User: The target is a lipoprotein from Gammaproteobacteria.

Target sequence: MKDIHRYLLASTLIFSALACNAQEQHYLAIQHTDTVYANQGVCAYHFSLDSGGADEFGHLYITLQFNDKKGKTLAESTLEVEPFGGSSATRYGGGFTEVDCEQVEQAKSIAIIQATEVFAHNQVTRLPISTFTPEFHQPLKITVGGR

Starting binder: MARRHFTRRELRRILGFVLFMIRFRIRHGINLDGVIANYMTRRGSIFYDIDVVIRRRGDDYIVNFLIRRYDADSDTLISVRVTKVLPALGRRRQ

In silico complex, binder last:
């Protein structure tokens, strides 16, 4: 409904409907927690995810870009997170992604650029990247979209 | 003199990252029998070096760790051996 001359009355009803839809948006905190170096030149970047407890997430496939300070993408990798959330006992999820240490040596940030969610029976949906809320800048800053 | 022993919290943290990766691979069906690996991480002037040897025994993996902690400020090295037994079959159905 987009009729301007009925703005006050229609805006109450339209805004209530839009607010109801907006209230179903989920938020997922994500933090880079450590980097573990392997002898074969592989760097495992570890992440912690916090659903807040009530929200439930399927199997997540999150596309990450490691970027230098000028915004150049050094590497792209997938962070896989097994299902979590829906209770206080399952509140936290975790995952790691492996990249060539030399390839990302100059990385200053990790960008989340895409995410998909897989449920039972191979139901695949795109998870909006606006779902993610980066927390804490250690050891490496996380951004949502763009450079 | 520097510390002669690992704290329980310190061991849990260091092993936690490596065990998470091992359990993840087991759940994805990766055969870890015979794996020999080395991992390193650092906290300030403290350097950790973790050697891992994995052998399958029946339905389990026997995971042997040799963990070294080097404190560069005191030039002190300590080590500990830890063994963990992990199920070789992933049982995730929920």

The structures and binding effects discussed here all come from computation, not from measurement.

Briefly, what is R25->A/R43->V predicted to do to binding?

Model: It impairs predicted binding severely, so the starting design remains the incumbent. R25, on the binder's first helix, forms a salt bridge with target E98, while R43, on its first strand, just grazes target D34. The swaps remove both positive charges, and the candidate cannot be placed reliably on the target. Lost attraction to those acidic residues is a plausible cause, but neither swap can be blamed alone.

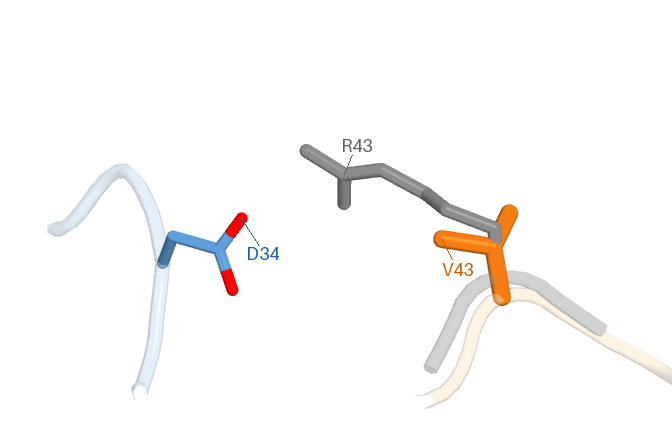
Binder swap R43->V beside target D34, overlaid on the incumbent's pose, with the old side chain gray, the new one orange and the target residue blue. Here and below, any dashes link polar atoms that lie close in one sampled model; only those that persist from model to model count as bonds in the text.

User: Does the F20->M candidate show enhanced predicted affinity over the incumbent?

Model: Yes, predicted affinity is greatly enhanced, and this becomes the incumbent. F20, on the binder's helix, lies against target G94, G95 and F96, and methionine covers the same residues. Elsewhere, binder T41 loses a hydrogen bond to target D34. The contacts alone don't explain the gain, but glycines leave the target's backbone exposed, and a flexible methionine may settle onto it better than a rigid ring.

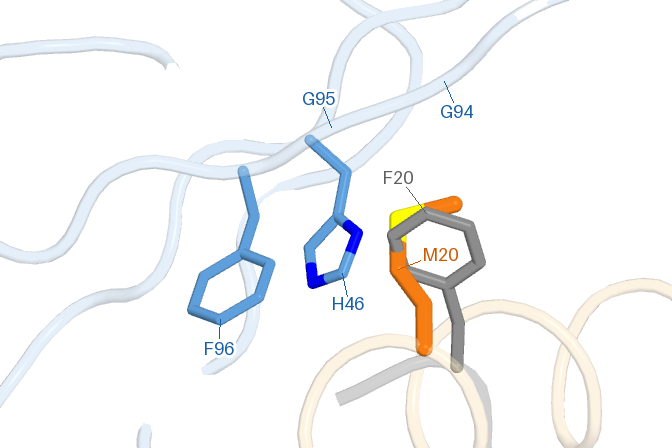
Binder swap F20->M with target H46, G94, G95 and F96.

User: How should R13->N rank against the incumbent?

Model: Below it in predicted binding, so R13 stays. This helix arginine forms a salt bridge with target D34, whereas the shorter, neutral asparagine finds no lasting partner. Binder M21 gains contact with target V36 and binder T41 regains its hydrogen bond to D34, but in this design those apparently fail to make up for the arginine.

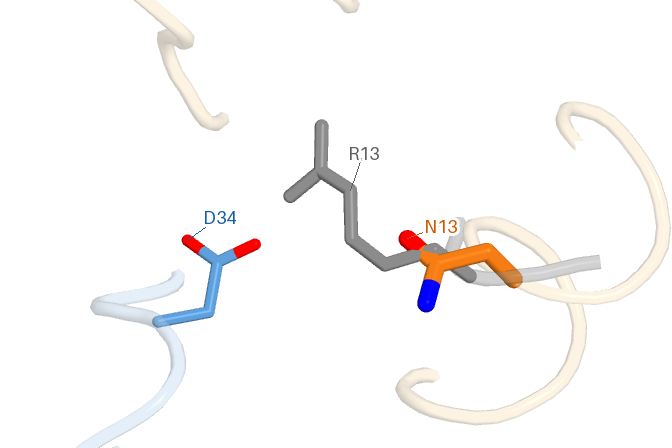
Binder swap R13->N with target D34.

User: Will the target be bound less tightly after F24->Y?

Model: No, about equally tightly in the prediction, and the incumbent stays. Either ring at this helix position rests against target E80 and F96. Tyrosine's hydroxyl adds no new interaction, which suggests that the shared aromatic ring does the work.

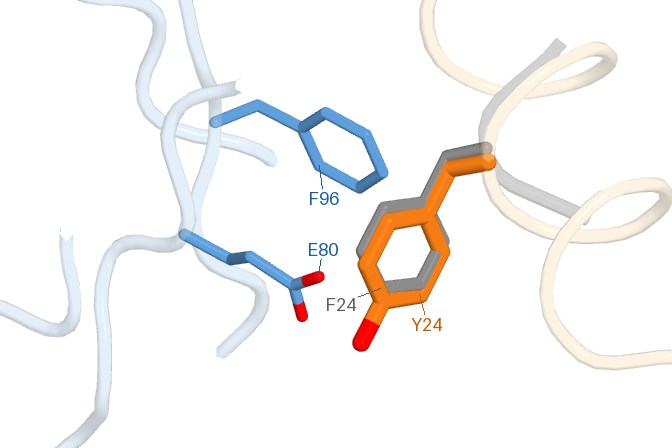
Binder swap F24->Y with target E80 and F96.

User: Briefly, R42->K and binding?

Model: No appreciable effect is predicted, so the swap is not kept. Position 42 lies on the binder's first strand, but neither arginine nor lysine makes sustained contact with the target there, and the positive charge is preserved.

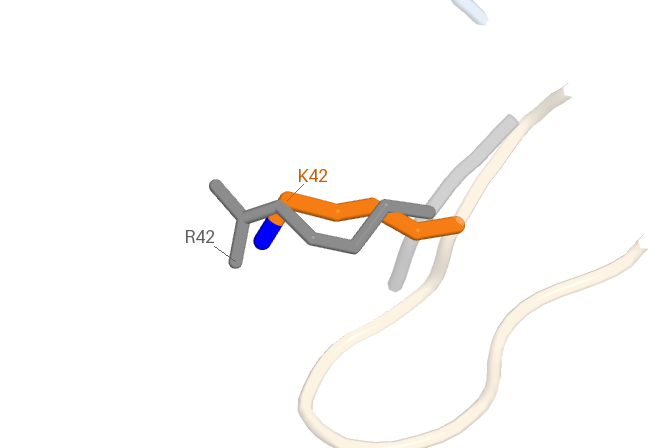
Binder swap R42->K, with no target residue near enough to be drawn.

User: Does R13->K show enhanced predicted affinity over the incumbent?

Model: No, predicted affinity is diminished, and the incumbent holds. Lysine keeps the charge but does not maintain the salt bridge to target D34. As with asparagine, binder M21 picks up target V36 and binder T41 bonds to D34. Charge alone seems insufficient here, perhaps because the bridge depends on arginine's longer reach and forked tip.

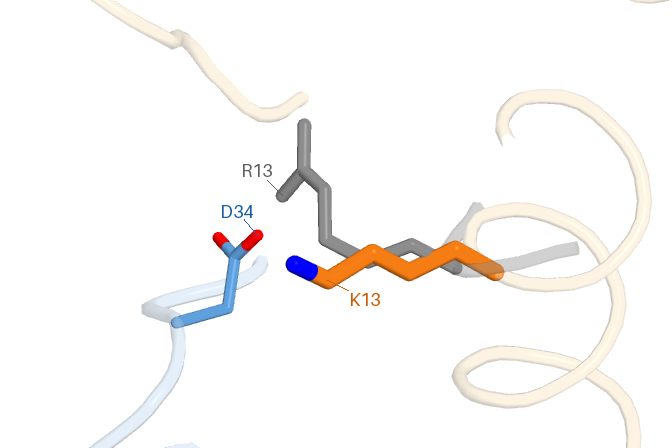
Binder swap R13->K with target D34.

User: Where should F17->M/M21->Y rank against the incumbent?

Model: Level with it in modelled binding, so neither helix swap is carried forward. M17 touches target D34, V36 and H46, just as F17 does. Y21 keeps methionine's contacts with target H46 and F96, adds V36 and A44, and hydrogen bonds to H46. Meanwhile, binder F24 loses contact with target E80. Gains and losses may cancel, so extra contacts need not mean a better design.

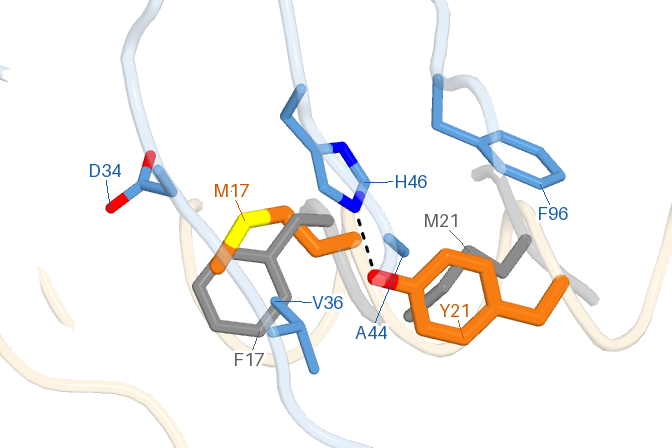
Binder swaps F17->M/M21->Y with target D34, V36, A44, H46 and F96.

User: Will the target be held less tightly after F17->S/A37->L?

Model: No, it is expected to be held about as tightly, and the incumbent stays. The small serine keeps contact with target H46 but gives up D34 and V36. On the binder's strand, A37 only brushes target N39, and leucine has no stable partner. Binder M21 gains V36, and target D34 trades a salt bridge with binder R43 for a hydrogen bond with binder T41. The large ring at position 17 appears dispensable, at least in this pairing.

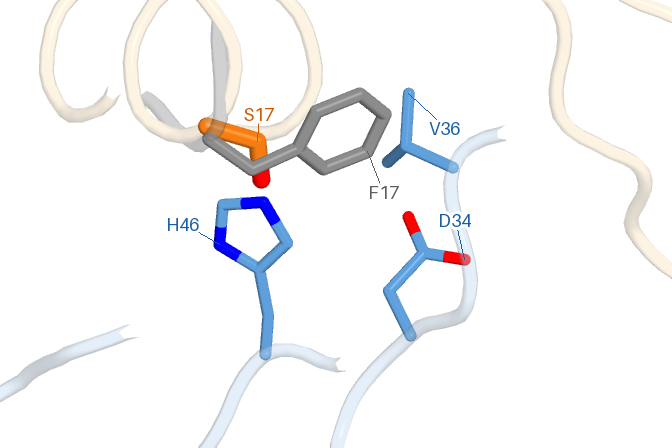
Binder swap F17->S with target D34, V36 and H46.

User: In short, what does N38->V do to binding?

Model: Essentially nothing in the prediction, so N38 stays. This strand residue hydrogen bonds with target N39, including a link between the two backbones. Valine loses that link but retains a hydrogen bond to N39 through its own backbone, which may be why the side chain matters little.

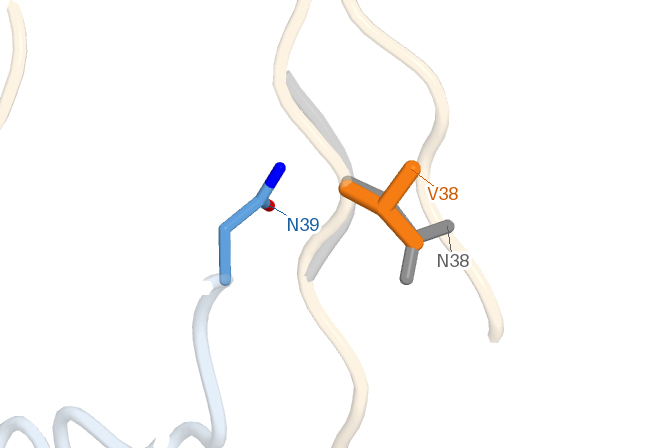
Binder swap N38->V with target N39.

User: Does R25->Q/T41->G show enhanced computed affinity over the incumbent?

Model: No, computed affinity is sharply diminished, and both swaps are dropped. In the incumbent, binder R25 pairs with target E98, while binder T41 hydrogen bonds to the backbone of target T35 and leans on V36. The candidate has no trustworthy bound arrangement. Glutamine lacks the charge for a salt bridge, and glycine removes a side chain and may loosen the strand, so either or both could be responsible.

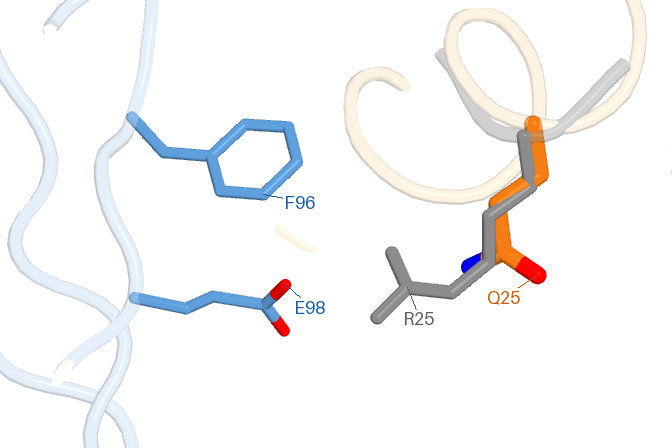
Binder swap R25->Q, overlaid on the incumbent's pose, with target F96 and E98.

User: How should F24->I rank against the incumbent?

Model: Far below it in predicted binding, so F24 stays. Isoleucine still touches target F96 but no longer reaches E80. Since tyrosine is tolerated here, the likely lesson is that this spot needs a broad aromatic ring, which a shorter, branched hydrophobic side chain cannot replace.

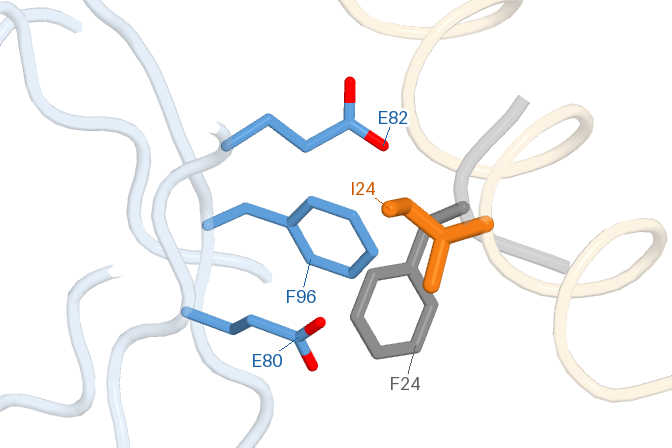
Binder swap F24->I with target E80, E82 and F96.

User: Will the target be bound less tightly after F24->Y/I30->E?

Model: No, modelled binding is about equally tight, and the incumbent is unchanged. Binder position 30 sits in a loop and does not engage the target steadily as either residue. Y24 keeps target F96 but this time loses E80. That loss comes without a clear penalty, so the missing E80 contact alone probably doesn't explain the isoleucine result.

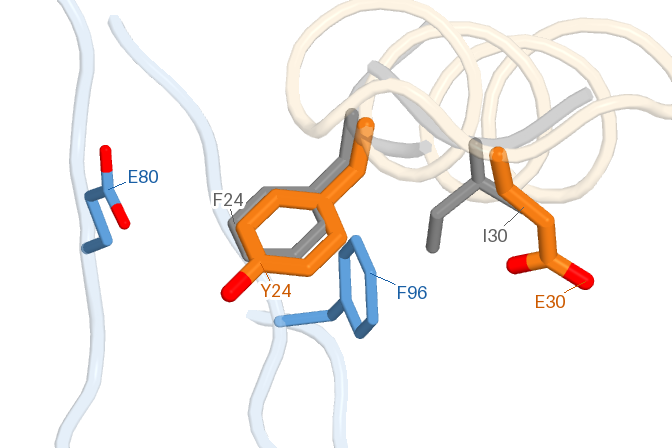
Binder swaps F24->Y/I30->E with target E80 and F96.

User: Briefly, Y39->Q/M40->V and binding?

Model: Predicted binding is badly impaired, and the incumbent stands. Binder Y39 covers target V36 and A38, while binder M40 lies against target Y37 and pairs with it backbone to backbone, joining the two strands. With both swaps, no dependable complex emerges. Polar glutamine may suit the hydrophobic patch poorly, and valine may be too short to cover Y37, but their effects can't be separated.

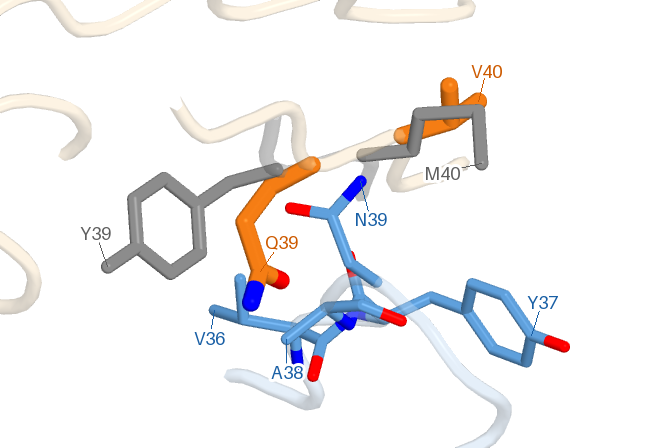
Binder swaps Y39->Q/M40->V, overlaid on the incumbent's pose, with target V36, Y37, A38 and N39.

User: Does R13->E/F17->V show enhanced predicted affinity over the incumbent?

Model: Yes, predicted affinity is enhanced, and this candidate becomes the incumbent, keeping M20 as well. E13 gives up the salt bridge to target D34 and finds no other regular partner. V17 touches only target H46, leaving D34 and V36, while binder M21 gains V36. A compact hydrophobic residue may let the helix sit better, though this candidate alone can't assign credit to either swap.

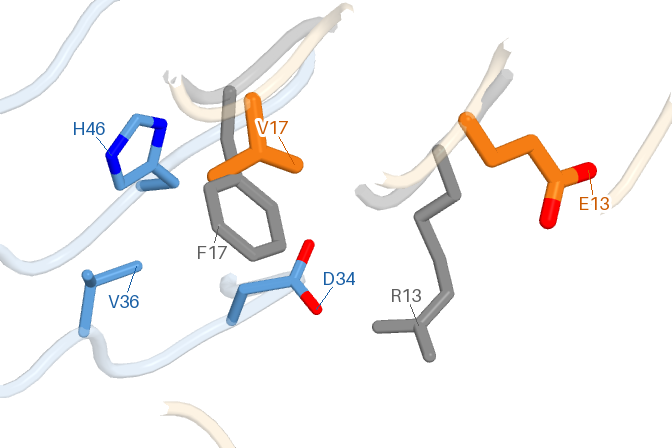
Binder swaps R13->E/F17->V with target D34, V36 and H46.

User: Where should A37->M/R43->S rank against the incumbent?

Model: Far below it in computed binding, so neither swap is kept. Binder M37, like alanine, only skims target N39. S43 loses the arginine's salt bridge with target D34, although binder T41 gains a hydrogen bond there. The lost bridge is a plausible cause, especially with no R13 to pair with D34, but the bulkier residue at 37 could also contribute.

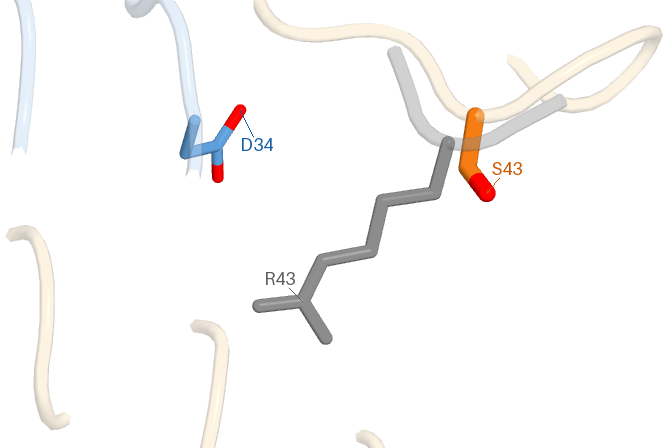
Binder swap R43->S with target D34.

User: Will the target be bound less tightly after E13->R?

Model: No, about equally tightly by prediction, so the incumbent keeps E13. Arginine restores the salt bridge to target D34, while binder M40 loses its side-chain contact with target Y37. Because V17 does about as well with either residue at 13, the earlier gain probably comes from F17->V. The value of R13 seems to depend on context: it beats asparagine and lysine alongside F17, yet only matches glutamate alongside V17.

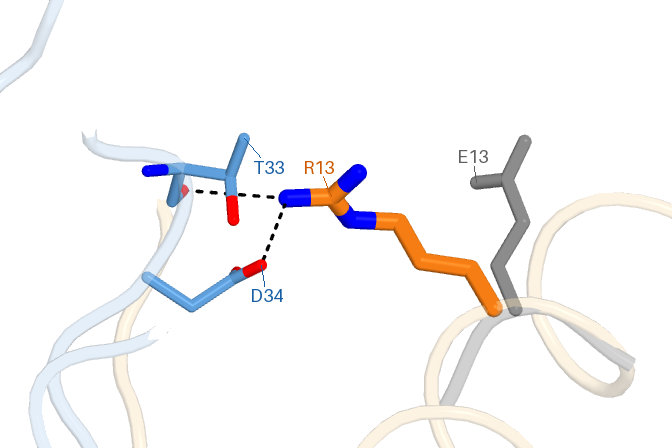
Binder swap E13->R with target T33 and D34.

User: Which design is best overall?

Model: The one carrying R13->E/F17->V/F20->M. It ranks far above the start in predicted binding, and its interface is modelled with confidence.

Final binder: MARRHFTRRELREILGVVLMMIRFRIRHGINLDGVIANYMTRRGSIFYDIDVVIRRRGDDYIVNFLIRRYDADSDTLISVRVTKVLPALGRRRQ

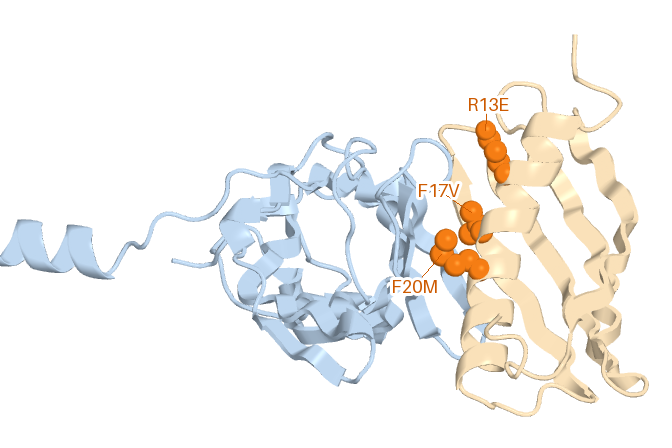
The whole final complex, with the target pale blue, the binder pale orange and the side chains changed by R13->E/F17->V/F20->M as orange spheres.

User: What does this target want from a binder?

Model: The predictions favor a helix laid across the target's strands, plus a strand that pairs with the target's backbone around Y37 and N39.

On the binder's helix, they favor flexible methionine at 20 over target G94, G95 and F96, compact valine at 17 against H46, and an aromatic ring at 24 beside F96. Binder M21 fills in against target V36, H46 and F96. Around this hydrophobic center, binder R25 pairs with target E98. Binder R27 and H28 engage target E82 and E80 respectively, though no candidate tests them.

On the binder's strand, the favored design keeps large, mostly hydrophobic Y39 and M40 against target V36, Y37 and A38, T41 for a hydrogen bond to the backbone of target T35, and R43 for a salt bridge with target D34. The evidence for these four and for R25 comes only from paired swaps. Binder positions 30, 38 and 42 tolerate the swaps tried, and position 13 appears to depend on its neighbor at 17.

The predictions argue against returning to phenylalanine at binder position 20 or, probably, 17, replacing the ring at 24 with isoleucine, shrinking the strand's contact residues, and removing the arginines at 25 and 43 that face the target's acidic side chains.